# Binder variants against a Bacteroidales carbohydrate-binding domain-containing protein

The target is a carbohydrate-binding domain-containing protein from Bacteroidales.

Target sequence: MPDDWRSRIQQSLRSRCGHAPESLMQPEKKLQVPLLREAAEVETFGQPFSVDCVNWPADFPFAPSCAGHIGHTSDALVVNFRVSGPDLRAVNLSDDGRSWEDSACECFVQVPGSNEYYNFEVNPAGFLVAAHGPDVHHRTSIGPEAFARIRRICRVEGIGPITKPIEFRGGCWKWSVTLVIPWDIIGLNAAPGVLYGNFYKCGDKTAHPHFLSWAPIASPAPSFHLPEFFGELDFI

Starting minibinder: MKVNVEVKKRKVGDYLVVEAEVEGPYYYMKMRGEYPLKDKEKMRVIEELAEVLEEIANAEDEEEFEELFEELKKLLAEFQ

Predicted starting complex, target first:
Amino acid sequence: MPDDWRSRIQQSLRSRCGHAPESLMQPEKKLQVPLLREAAEVETFGQPFSVDCVNWPADFPFAPSCAGHIGHTSDALVVNFRVSGPDLRAVNLSDDGRSWEDSACECFVQVPGSNEYYNFEVNPAGFLVAAHGPDVHHRTSIGPEAFARIRRICRVEGIGPITKPIEFRGGCWKWSVTLVIPWDIIGLNAAPGVLYGNFYKCGDKTAHPHFLSWAPIASPAPSFHLPEFFGELDFI
Amino acid sequence: MKVNVEVKKRKVGDYLVVEAEVEGPYYYMKMRGEYPLKDKEKMRVIEELAEVLEEIANAEDEEEFEELFEELKKLLAEFQ
């Protein structure tokens, strides 16, 4: 019984459109996540993805450019994001802070059969909010020992790593982050065959608050903590 | 063109605390940091930063502002 809610959501999306040829409907999102020799290869040999679904255009039409690459090593999940846009905010410079208020990228993953999922939310300085639980209201931080084991490679074009609070508005700011997340942090001993997940871009206190996703979300108001809309990550 | 620049520098013990804010027609920057007074390279960069911020405050047109803002970004890499 663990498999059919995703199929039901896809069928509902197609039914609601009425006149929706396949080009107007989003198919269920899937990625083939390749094995890398090392995490540094993720941008060259990882699977590309785009975080470009504007699910709430009436209130949140703003969409900075956000794309990334995903791969894995024997030891870790490797997720890279690249962002381009007029706002860059990096003022939350501690783990378990409020990184979602900054320019933030997010990776959510769920092991098939689990009622819990993990969220990893990172700002341009590489500081994380990361937790697990069954929903937005019941989350347990991964804790400081786990934070110390997650490698973060961050760069703002023209400036480099961020170690002091900064905020920019206007122009075009390009930044990237790569997260290297050991498997045991998400409760696994090795790379799985499949994970469910999604990728997000947000920035609650940037000059242009926004909510983008890789897999589309059909909810009345912005929310990322919705595992029923996760896509599928197939590890190869 | 209207550009507002605010720079605050104060000594706290053996440190210099720097806050800077630039508000222009198309660009905004805000930053804060603390730096050991004994770090001569950082003190030099802070002096150069203050000079560029003064030039930004007096920029006469958008082209001059944009050139100075690119110079500011290069200094911010050293400031970090």

All structures and binding effects here are computed predictions, not laboratory measurements.

## The binder's third strand and the loop leading into it

Predicted affinity following Y28D turns out lower than for the starting design, our initial baseline. Binder Y28, in strand 3, lies against target E167 and R169 and forms a backbone hydrogen bond with R169. The variant cannot be placed reliably on the target. Aspartate probably gives up useful ring surface while bringing negative charge close to E167.

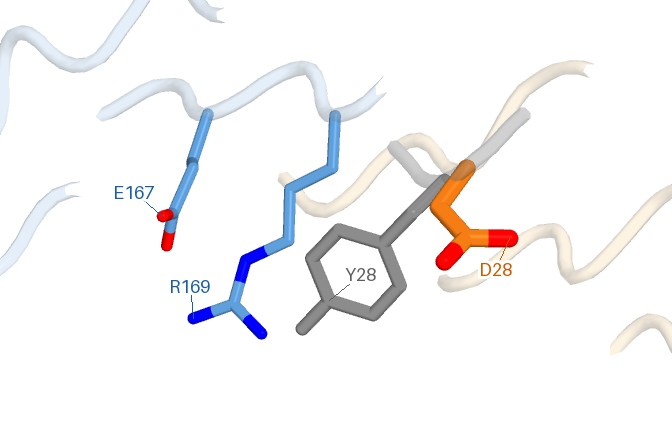
Y28D beside target E167 and R169, with the old side chain in gray, the new one in orange and target residues in blue. Throughout, dashed lines are the polar contacts of just the one model drawn; the description keeps to bonds found in a majority of the models.

In silico, the R32Y variant's affinity declines sharply relative to the baseline. Binder R32, further along strand 3, hydrogen-bonds to target P165, backbone to backbone. With tyrosine, no dependable complex emerges. Since the original bond doesn't involve the side chain, the contacts don't explain the loss.

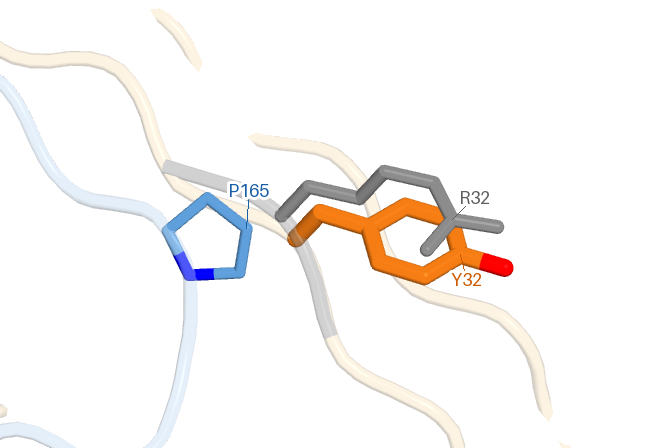
R32Y with target P165.

The Y27R variant, set against the baseline, is predicted to be a much stronger binder. In the loop before strand 3, tyrosine rests against target G170 and G171, and arginine against G170 alone. Elsewhere, binder M31 gains contact with target I166, and binder K73 with target I159. The flexible arginine may let the whole interface settle better. Y27R joins the baseline.

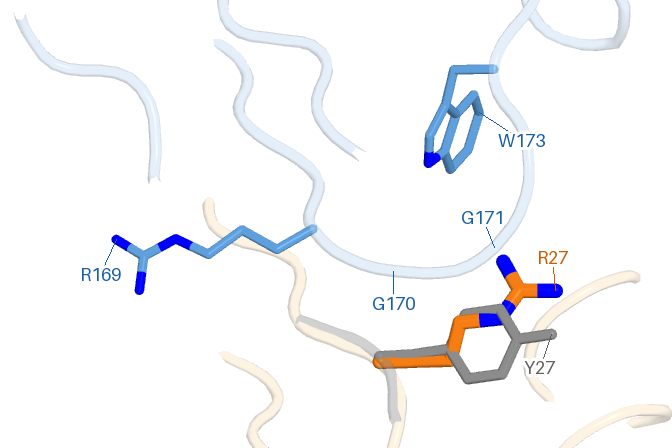
Y27R with target R169, G170, G171 and W173.

Carrying R32V, the binder is expected to bind far worse than the new baseline. Valine keeps the backbone bond to target P165, but the recently gained contacts with target I166 and I159 disappear. Valine generally suits strands, so a shift in how the binder sits seems likelier than a broken strand.

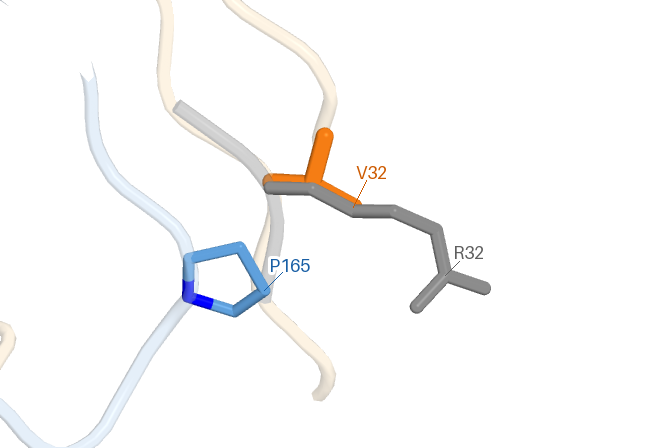
R32V with target P165.

E34L yields a binder predicted to grip the target far less firmly. Binder E34, in strand 3, uses its backbone to hydrogen-bond to target K164, and the variant has no well-defined binding position. Leucine could make the same bond, so what it lacks may be glutamate's attraction to that lysine.

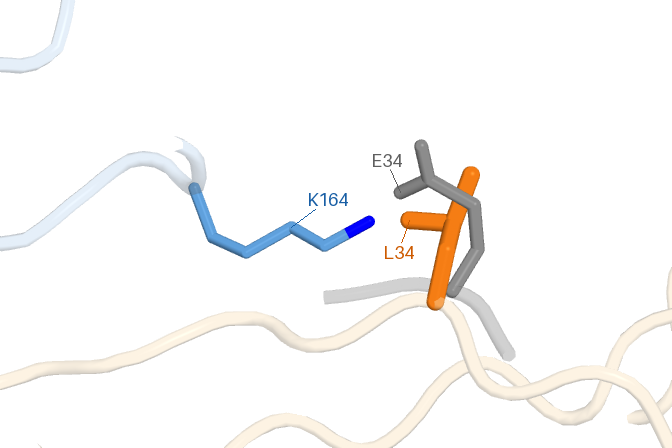
E34L laid onto the baseline's pose, with target K164.

When M29R is introduced, the modelled complex is much weaker. Binder M29, in strand 3, sits against the ring of target F168, a natural partner for a flexible, nonpolar side chain. The arginine variant finds no convincing fit, plausibly because burying a charge there is costly.

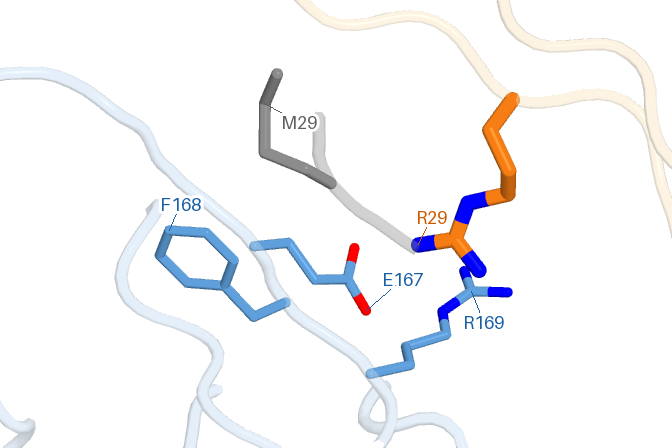
M29R laid onto the baseline's pose, with target E167, F168 and R169.

## The loop and strand with their surrounding scaffold

Computed affinity following Y15V, R27Y and A57E together turns out far lower. Binder Y15 (strand 2) and A57 (helix 1) have no lasting contact with the target, whereas R27 meets target G170. The variant's placement is uncertain. Undoing Y27R is the obvious suspect, though the other substitutions could also disturb the fold.

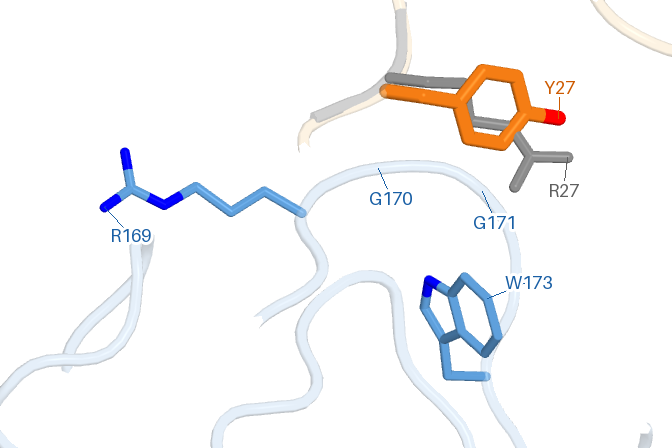
R27Y with target R169, G170, G171 and W173.

In silico, affinity also falls steeply with V17I, R27Y and Y35F. Binder position 17, in strand 2, stays out of the interface, Y27 keeps contact with target G170, and F35 in strand 3 lies against target K164 as tyrosine did. Binder L76, F79 and Q80 gain contacts with target I159, K164 and I162, respectively, while binder F69 loses target F168 and binder K73 loses target I159. New contacts evidently don't guarantee a better prediction, and no single substitution can be blamed.

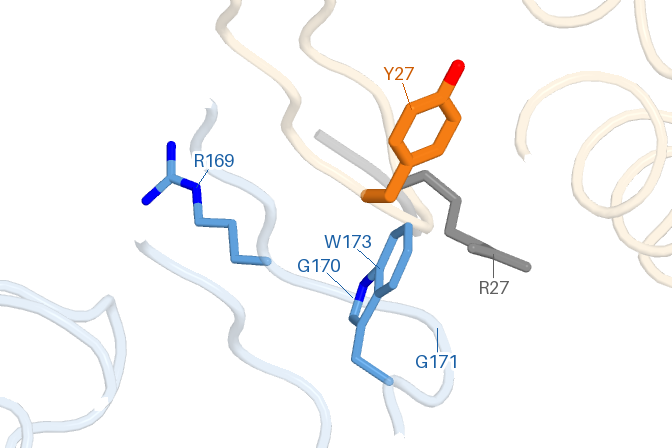
The R27Y substitution of this variant, with target R169, G170, G171 and W173.

The variant with Y28Q, M29I and K73M, set against the baseline, is a much weaker predicted binder. In the baseline, binder Y28 meets target E167 and R169, binder M29 meets target F168, and binder K73 in helix 2 meets target I159 and W173. No trustworthy arrangement emerges for the variant. Losing the ring at 28 or adding a branch at 29 could spoil the fit, but neither effect can be separated from K73M.

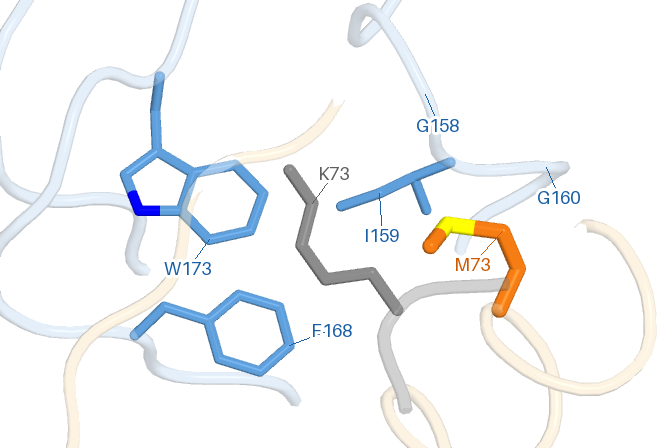
K73M with target G158, I159, G160, F168 and W173.

## The binder's second helix and the loop near target G170

Carrying F79L, the binder is predicted to bind far better than the baseline. Binder F79, near the end of helix 2, has no persistent target contact, and leucine only grazes target K164. That hardly explains so large a gain, although a smaller side chain might help the helix sit against the binder's own core. F79L is carried forward alongside Y27R.

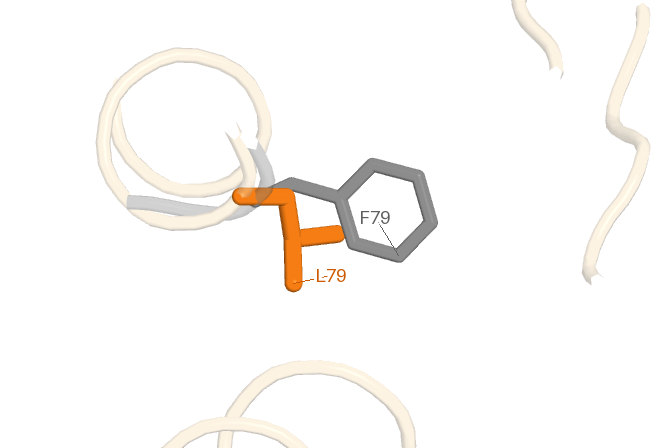
F79L, with no target residue near enough to draw.

Combining V3A, R27Y and A77K yields a binder expected to grip far less firmly. Binder position 3, in a loop, stays clear of the target. Where R27 rests against target G170 and G171 in this baseline, tyrosine only brushes target R169 and G170. In helix 2, K77 meets target I159 as alanine did, but binder Q80 loses its hydrogen bond to the backbone of target K164. Both the looser loop and a charge beside nonpolar I159 could contribute.

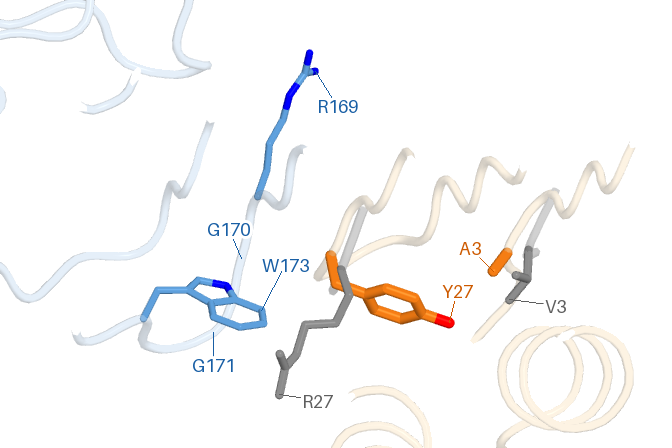
R27Y and V3A, with target R169, G170, G171 and W173.

When Y26N, K73I and L76V are introduced, the modelled complex is tighter. Binder loop position 26 skims target R169, G170 and G171 both before and after. In helix 2, K73 touches only target W173 in this baseline, whereas isoleucine reaches target F168 too. V76 keeps leucine's contact with F168 but loses target I166, as does binder M31.

A nonpolar side chain against those aromatic rings is an appealing explanation, but no variant isolates K73I. All three substitutions enter the baseline.

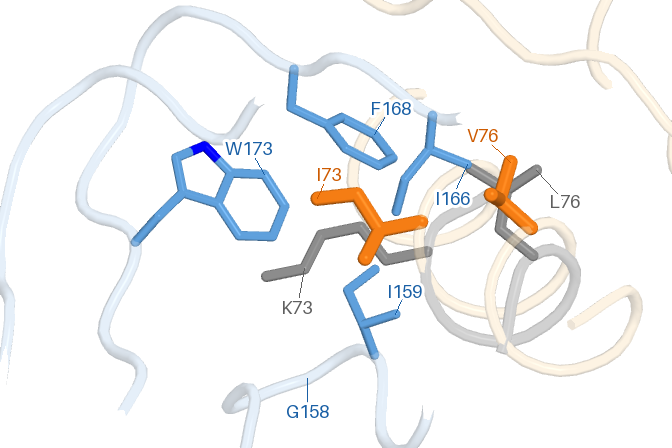
K73I and L76V, with target G158, I159, I166, F168 and W173.

## The charged side of the paired strands and nearby positions

Predicted affinity following K30R turns out about unchanged. Binder K30, in strand 3, pairs its backbone with target E167. Arginine keeps that bond, leans against E167 and forms a salt bridge with it, but also approaches the positive target R89. Attraction and repulsion may roughly cancel. The baseline keeps K30.

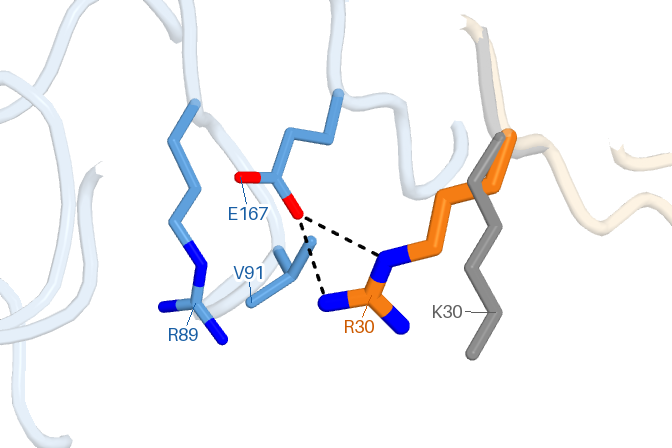
K30R with target R89, V91 and E167.

In silico, the variant with R27P, K30E and E34K loses a great deal of affinity. The original residues supply the contact with target G170 and backbone bonds to target E167 and K164, and the variant has no reliable bound arrangement. The charge reversals would put binder E30 near target E167 and binder K34 near target K164, like charges in both cases. Proline could also distort the loop, so the cause is unresolved.

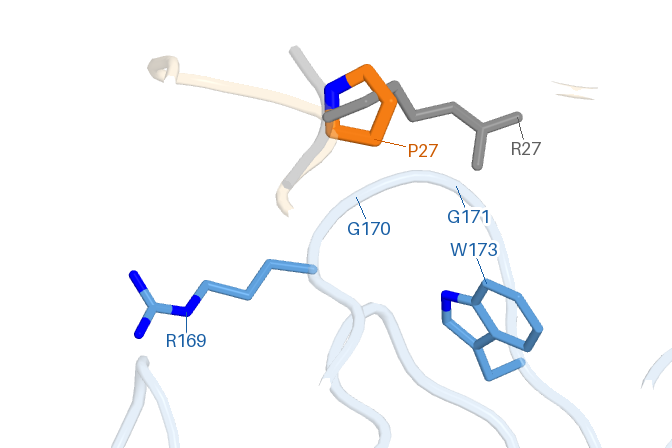
R27P laid onto the baseline's pose, with target R169, G170, G171 and W173.

The variant with K30R, R44E and V76I is predicted to be roughly equivalent to the baseline. Binder R30 again keeps its backbone bond and forms a salt bridge with target E167, close to target R89. Binder position 44, in helix 1, stays outside the interface, and I76 meets target F168 as valine does, suggesting room for either branched side chain. None of these is kept.

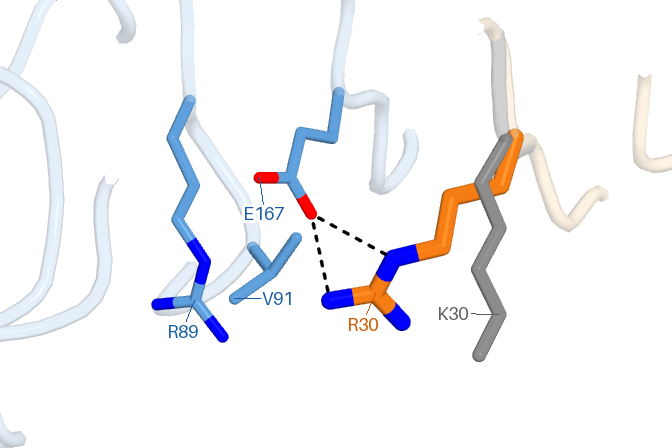
The K30R substitution of this variant, with target R89, V91 and E167.

Carrying R32I, the binder is expected to bind much like the baseline, so R32 stays. The backbone bond to target P165 persists. This is surprising, since the similar valine fared so poorly in an earlier baseline. Neither a strict need for charge nor an intolerance of branching fits both results, so the surrounding sequence may matter.

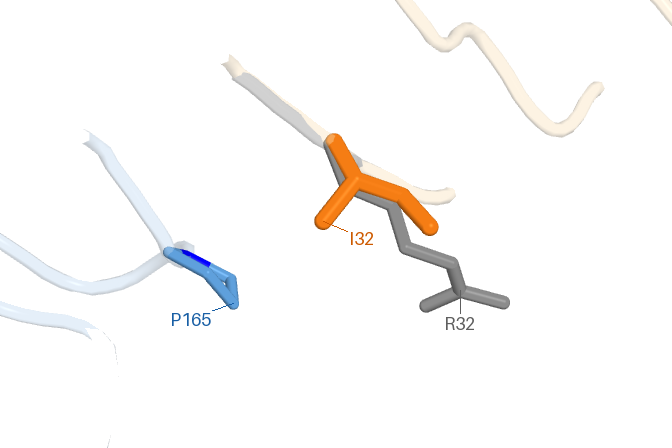
R32I with target P165.

Combining K30R, E34D and I73V yields a binder modelled to grip about as firmly as the baseline. Binder R30 again bridges to target E167 near target R89. Binder D34 keeps the backbone bond to target K164 and adds a salt bridge with it, while binder V73 retains target F168 and W173. These conservative swaps preserve each site's character, and the extra salt bridges bring no evident net gain. The baseline stands.

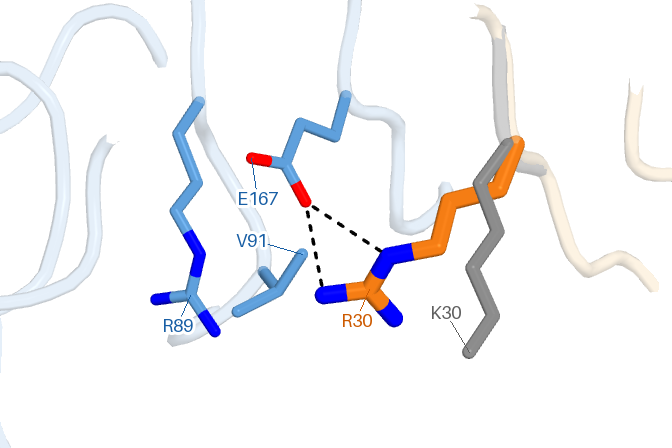
K30R in this combination, with target R89, V91 and E167.

When N26L is introduced, the predicted complex is essentially no different in strength. Asparagine in this binder loop lightly brushes target R169, G170 and G171, and leucine just R169 and G170. Such glancing contact probably leaves little for a nonpolar side chain to bury. N26 stays.

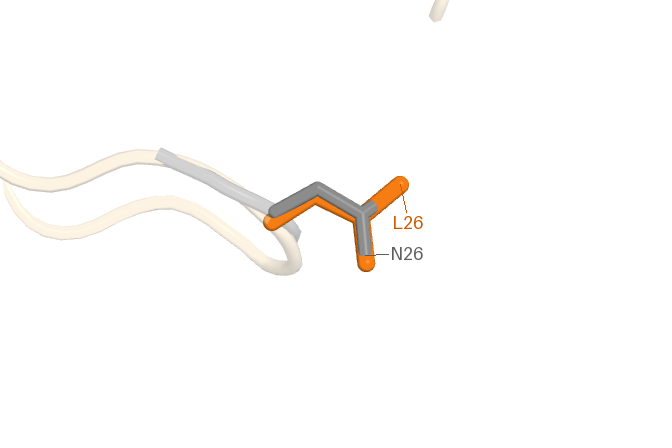
N26L, with no target residue near enough to draw.

## The interface as a whole

The best design carries Y26N, Y27R, K73I, L76V and F79L. It is predicted to bind far better than the start, with a confidently modelled interface.

Its sequence: MKVNVEVKKRKVGDYLVVEAEVEGPNRYMKMRGEYPLKDKEKMRVIEELAEVLEEIANAEDEEEFEELFEELIKLVAELQ

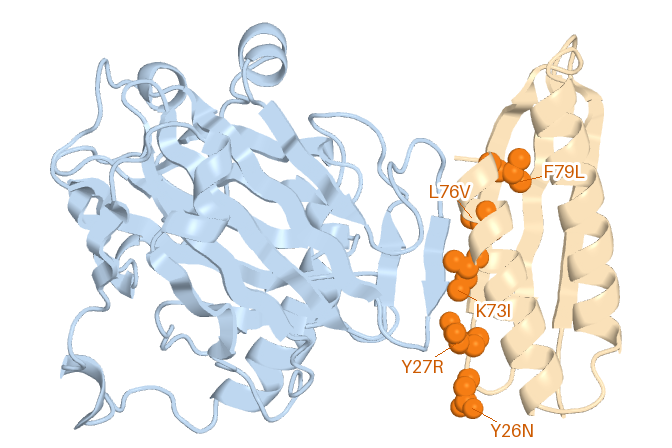
The whole final complex, with the target in pale blue, the binder in pale orange and side chains that differ from the start as orange spheres.

The predictions favor a binder strand running along target residues 164 to 169, with the backbones of binder Y28, K30, R32 and E34 bonding to target R169, E167, P165 and K164, respectively. Side chains still matter on this binder strand: tyrosine is favored at 28, methionine at 29 against target F168, lysine or arginine at 30, and an acidic residue at 34. Arginine is the safest choice at 32, with isoleucine tolerated in the final background. In the preceding loop, arginine at 27 is strongly preferred to tyrosine beside target G170.

On the binder's second helix, the predictions favor a nonpolar face. F69 and valine or isoleucine at 76 meet target F168, isoleucine or valine at 73 spans target F168 and W173, and A77 sits by target I159. Evidence for the choices at 73 and 76 comes only from combined substitutions. Leucine is much preferred to phenylalanine at binder position 79 despite little direct contact. Nearby, binder Y35 rests against target K164, and binder Q80 hydrogen-bonds to target T163 and K164.

The predictions argue against aspartate at binder position 28, arginine at 29, tyrosine or valine at 32 and leucine at 34. They also disfavor combining proline at 27 with charge reversals at 30 and 34. Added salt bridges are tolerated, but they bring no predicted advantage here.